Biochemist: The target is a cupin type-2 domain-containing protein from Actinomycetota: MTAFEFADGQRITVEASAPDFVFSAVLPPRHSGPPAHRHRHETEVFTVVSGRLLVRRGRERRLVLPGESVSVPPGTTHAFANPGDEPVRFRTVETPAGPLQEQLRALAAAPGRPPLRELARINAAHDLSFTVAGLPDGLQRALWWLLARAAR

The starting design is a 65-residue minibinder: MRSPELLAELVFEAKRYFKRRGLDPDEALDRFLREYAREHGGDLDELRRSVADVEDEPLFDFFRR

Where do they meet?

Structural biologist: Mainly along a hydrophobic target helix running through Leu139, Leu143, Trp144, Leu146 and Leu147, with the target's Val132, Pro114, Leu116 and Arg117 nearby. The binder's first two helices supply most contacts. All structures, and all verdicts on binding, are computed rather than measured.

Biochemist: What does the binder swap Leu6Ile do?

Structural biologist: Leu6, in helix 1, rests against target Val132. Computed binding goes down, and no reliable placement emerges. Isoleucine branches nearer the backbone, which may suit this helical position less well.

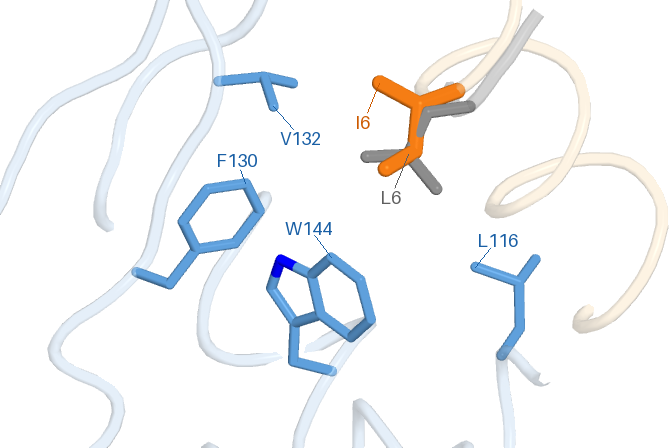
Leu6Ile is shown with the old side chain gray, the new one orange, and target Leu116, Phe130, Val132 and Trp144 blue. Each close-up shows one of several predicted models, with close polar atoms joined by dashes; some don't hold up in repeat predictions, and the text doesn't count them.

Biochemist: And Val11Ile + Lys19Arg + Leu44Pro + Leu59Phe?

Structural biologist: These lie in helices 1, 3 and 4, none in lasting contact with the target. Predicted binding is essentially unchanged, so the start remains the working design. Ile11 grazes target Leu143 and the others stay clear, probably explaining the indifference.

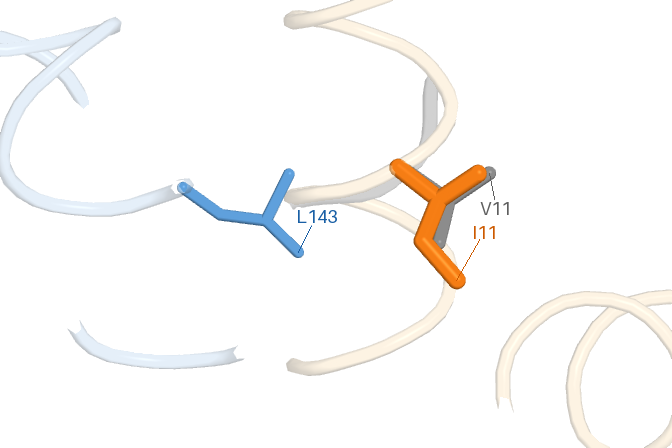
Val11Ile is shown beside target Leu143.

Biochemist: What about Phe32Trp?

Structural biologist: Phe32, in helix 2, lies against target Ala142 and Leu143. The swap is predicted to diminish binding sharply. The variant has no dependable docking, perhaps because the larger ring cannot fit there.

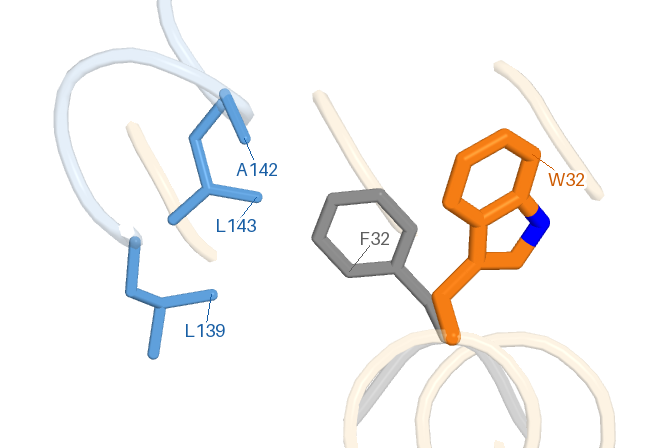
Phe32Trp is overlaid on the earlier pose, near target Leu139, Ala142 and Leu143.

Biochemist: Ser3Ile + Tyr17Lys + Phe18Val + Tyr36Leu?

Structural biologist: In helix 1, Ser3 touches target Val132 and hydrogen-bonds to the target's Ala36 backbone, Tyr17 meets target Leu146 and Ala150, and Phe18 shares Leu146. Tyr36, in helix 2, touches target Gly138 and Leu139, hydrogen-bonding to the latter's backbone. Computed binding goes far down, leaving the placement uncertain. Losing three aromatic rings may be responsible, but no swap is isolated.

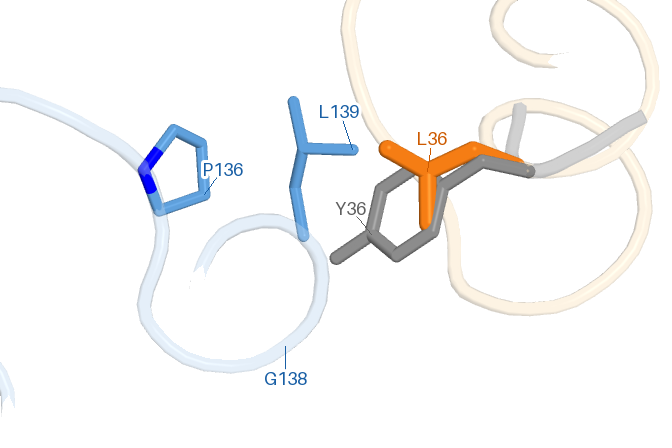
Tyr36Leu is overlaid on the earlier pose, near target Pro136, Gly138 and Leu139.

Biochemist: How does Leu10Ala fare?

Structural biologist: Leu10, in helix 1, leans on target Trp144. Predicted binding falls steeply, with no clear bound arrangement. Alanine is probably too short to cover that hydrophobic surface.

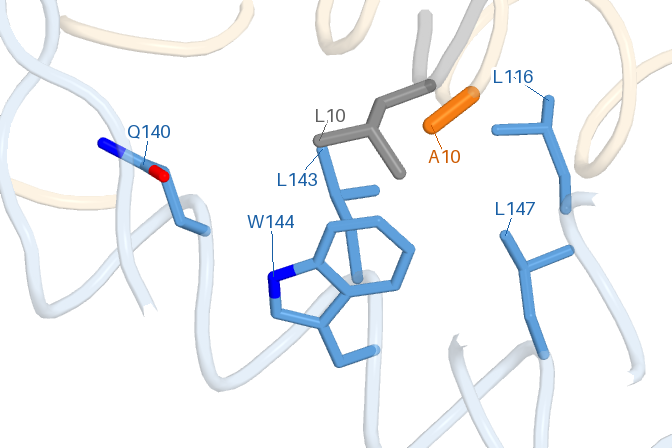
Leu10Ala is shown among target Leu116, Leu143, Trp144 and Leu147.

Biochemist: And Ser3Val?

Structural biologist: This replaces the serine touching target Val132 and bonded to target Ala36. It is predicted to diminish binding. Valine meets target Pro35 and Val132, apparently without repaying the lost hydrogen bond in this pose.

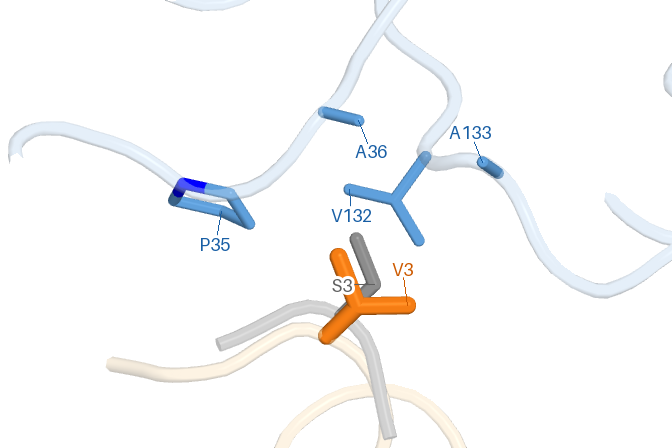
Ser3Val is shown with target Pro35, Ala36, Val132 and Ala133.

Biochemist: What happens with Phe32Pro?

Structural biologist: The ring against target Ala142 and Leu143 is removed, and computed binding goes down heavily. No trustworthy pose remains. Proline probably both leaves a gap and distorts helix 2.

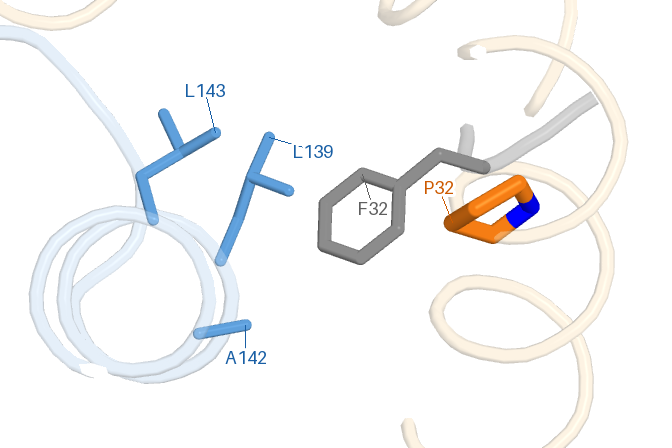
Phe32Pro is overlaid on the earlier pose, beside target Leu139, Ala142 and Leu143.

Biochemist: Arg20Ala?

Structural biologist: Arg20, in helix 1, sits near another positive charge, target Arg117. Predicted binding holds level, and the swap is not kept. Alanine makes no lasting contact, so any repulsion apparently costs little.

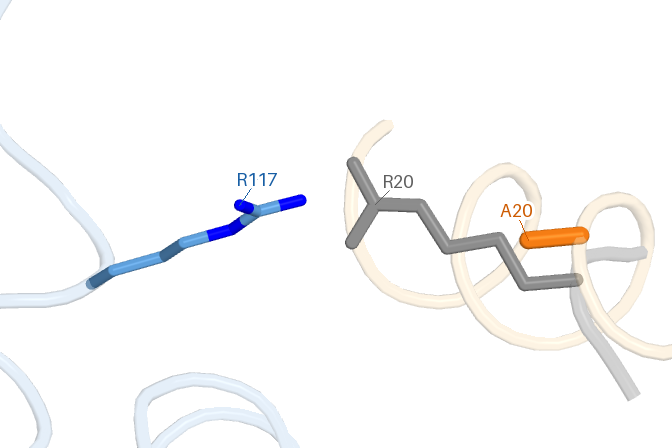
Arg20Ala is shown with target Arg117.

Biochemist: What about Glu13Arg?

Structural biologist: Glu13, in helix 1, lies against target Leu116 and Leu147. Computed binding goes down. The docking becomes uncertain, possibly because a positive charge is unwelcome near target Arg113 and Arg117.

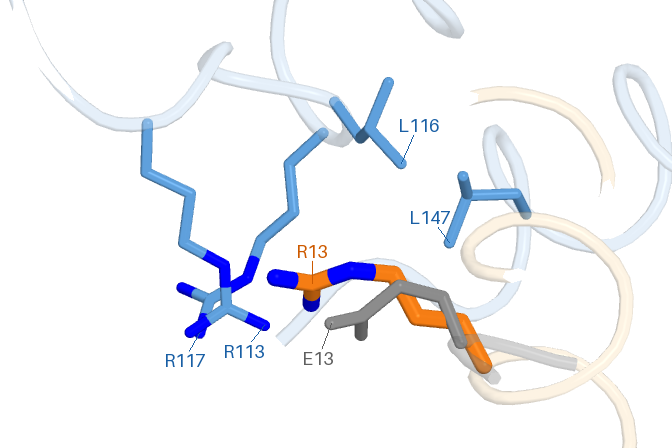
Glu13Arg is shown among target Arg113, Leu116, Arg117 and Leu147.

Biochemist: And Tyr36Val?

Structural biologist: Tyr36 covers target Gly138 and Leu139 and makes that backbone hydrogen bond. The swap is predicted to boost binding greatly, and this variant becomes the working design. Valine keeps only the nonpolar contact with Leu139. A compact side chain may let the helices settle together better, outweighing the lost bond.

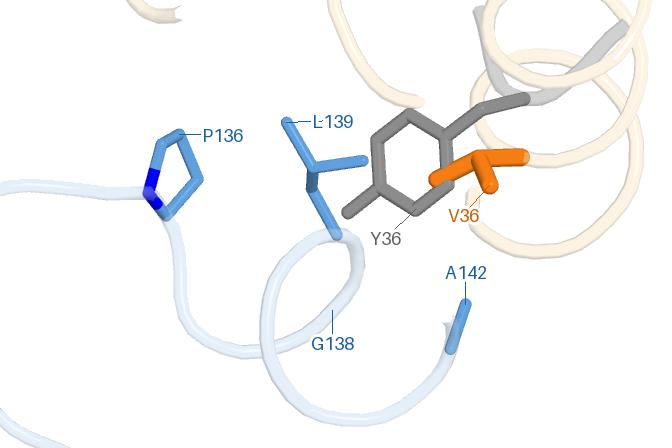
Tyr36Val is shown with target Pro136, Gly138, Leu139 and Ala142.

Biochemist: Leu6Trp + Leu10Trp + Phe18Tyr + Arg20Tyr?

Structural biologist: Leu6 now touches target Pro114, Val132 and Trp144, and Leu10 meets target Leu143, Trp144 and Leu147. Phe18 rests on target Leu146, while Arg20 has no regular partner. Computed binding drops sharply, with no settled placement. The tryptophans may overcrowd the interface, though the four effects cannot be separated.

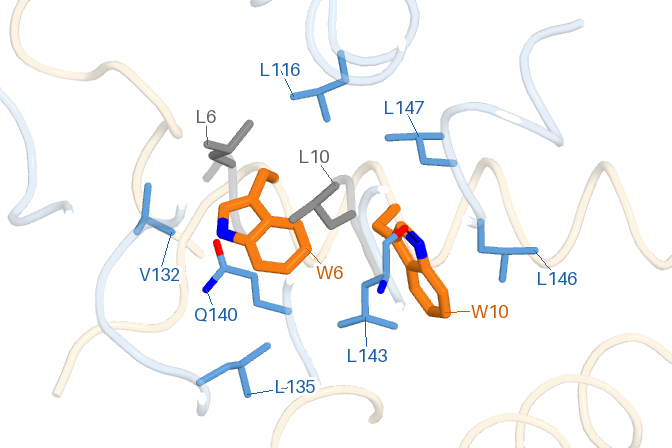
Leu6Trp + Leu10Trp is shown near target Val132, Leu135, Leu143 and Leu147.

Biochemist: What does Leu33Phe do?

Structural biologist: Leu33, in helix 2, touches target Leu139. A large loss of binding is predicted. Phenylalanine reaches target Leu139 and Leu143, and some contacts form elsewhere, but binder Phe32 loses both those leucines and binder Glu13 loses target Leu116. The new ring seems to displace its neighbor.

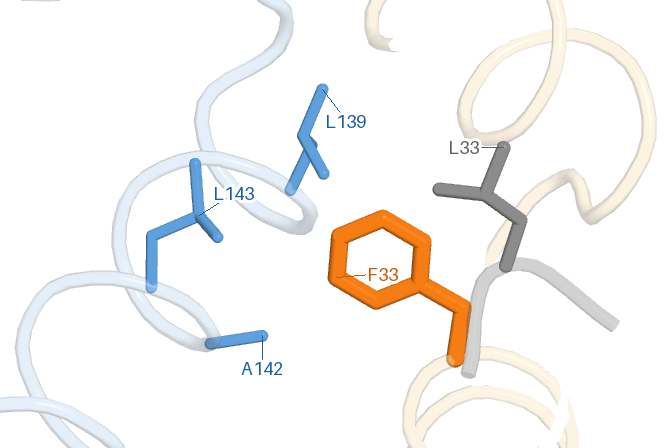
Leu33Phe is shown with target Leu139, Ala142 and Leu143.

Biochemist: Ser3Pro + Leu10Met + Arg20Glu + Gly42Glu?

Structural biologist: Ser3 now only brushes target Pro35, Val132 and Ala133, without its hydrogen bond. Leu10 sits against target Leu143, Trp144 and Leu147, while Arg20 and the loop residue Gly42 lack steady partners. Computed binding goes up, and all four swaps enter the working design.

The binder shifts. Pro3 meets target Val132 and Leu135, Met10 keeps leucine's partners, and Glu20 forms a salt bridge with target Arg117, as does Glu13. Glu42 hydrogen-bonds to the backbone of target Asp137, Gly138 and Leu139, at the start of a helix, where exposed amides generally welcome a carboxylate. These polar contacts plausibly help, but no single swap can take the credit.

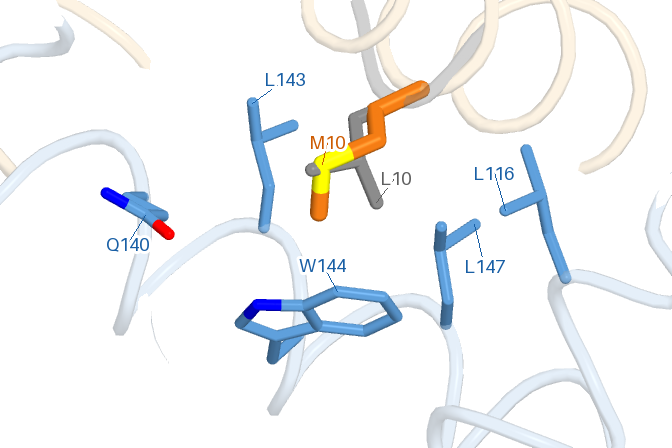
Leu10Met is shown among target Leu116, Leu143, Trp144 and Leu147.

Biochemist: And Glu9Met + Glu13Tyr + Tyr17Ile + Phe60Glu?

Structural biologist: Glu9, in helix 1, forms a salt bridge with target Arg113, which Phe60 touches from helix 4. Glu13 pairs with target Arg117 and touches Leu147, and Tyr17 covers target Leu146 and Ala150. The set is predicted to diminish binding greatly. Met9 finds target Pro114 and Leu116, Tyr13 shares Leu116, Ile17 meets target Leu147 and Ala150, and Glu60 disengages. These nonpolar contacts probably cannot replace the salt bridges, though any swap could contribute.

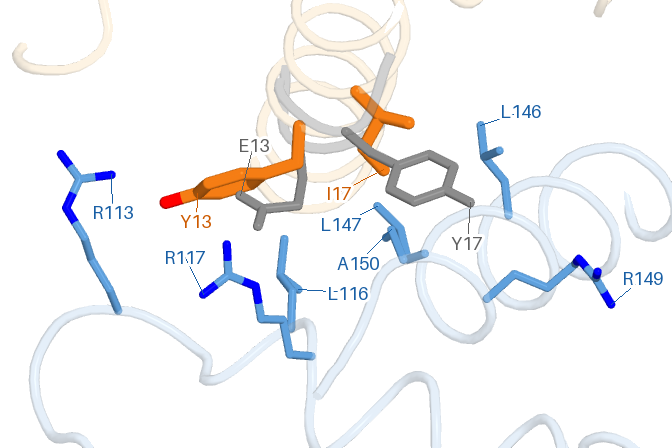
Glu13Tyr + Tyr17Ile is shown near target Leu116, Arg117, Leu146, Leu147 and Ala150.

Biochemist: How about Phe18Leu?

Structural biologist: Phe18 rests on target Leu146. Computed binding goes far down. Leucine scarcely reaches that partner, and binder Pro3, Phe12 and Glu42 lose contacts too, suggesting that the ring steadies the whole interface.

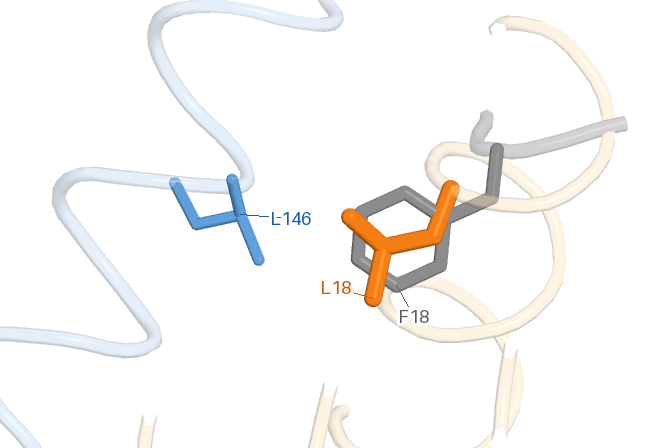
Phe18Leu is shown beside target Leu146.

Biochemist: Val36Phe?

Structural biologist: Val36 touches target Leu139. Predicted binding declines. The ring lies instead against target Arg141, Ala142 and Trp145, while binder Phe32 trades target Leu143 for Trp145. As with tyrosine, bulk here seems to hinder seating.

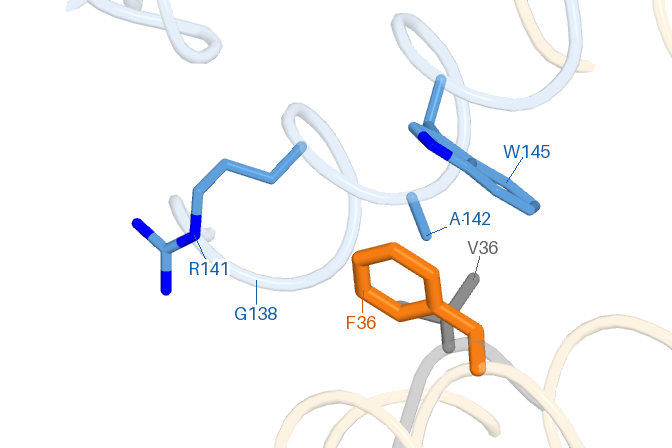
Val36Phe is shown near target Arg141, Ala142 and Trp145, with the old binder overlaid on the new pose.

Biochemist: Glu9Gly + Met10Gly + Ala14Gly + Phe60Ile?

Structural biologist: Glu9 and Phe60 engage target Arg113, Met10 covers target Leu143, Trp144 and Leu147, and Ala14 skims target Leu143, Leu146 and Leu147. Computed binding goes down steeply, and no credible pose emerges. Three glycines probably strip away contacts and loosen helix 1, though their share is not isolated.

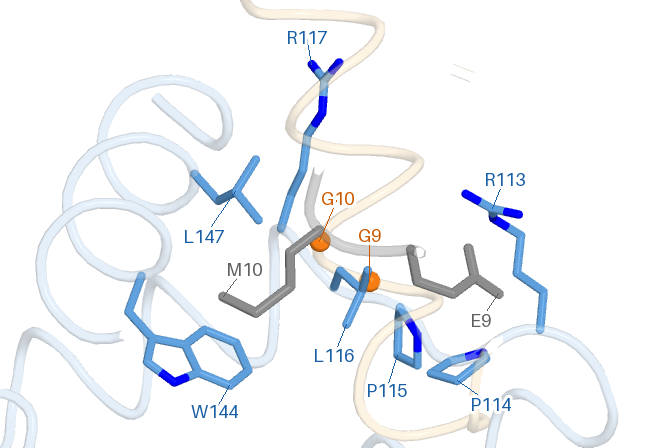
Glu9Gly + Met10Gly is overlaid on the earlier pose, near target Arg113, Leu116, Trp144 and Leu147.

Biochemist: Which design comes out best?

Structural biologist: The one carrying Ser3Pro + Leu10Met + Arg20Glu + Tyr36Val + Gly42Glu, which has a confidently modelled interface and far better predicted binding than the start: MRPPELLAEMVFEAKRYFKERGLDPDEALDRFLREVAREHGEDLDELRRSVADVEDEPLFDFFRR

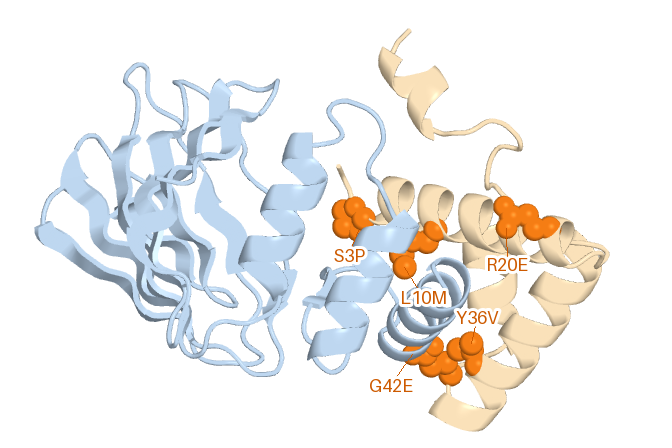
The final complex shows the target in pale blue and the binder in pale orange, with side chains that differ from the start as orange spheres.

Biochemist: So what does this target want from a binder?

Structural biologist: The predictions favor a closely fitted hydrophobic center: binder Phe18 on target Leu146, Phe32 on target Ala142 and Leu143, leucine or methionine at 10 against target Trp144, and leucines at 6 and 33. Compact valine at 36, against target Leu139, gives the clearest single gain.

Around that center they favor glutamates, at 9 for target Arg113, at 13 and 20 for target Arg117, and at 42 for the start of the target helix. That evidence, like the case for Pro3, comes mostly from combined swaps. They disfavor aromatic rings at 33 and 36, tryptophan or proline at 32, smaller side chains at 10 and 18, isoleucine at 6, arginine at 13, and probably glycines within helix 1.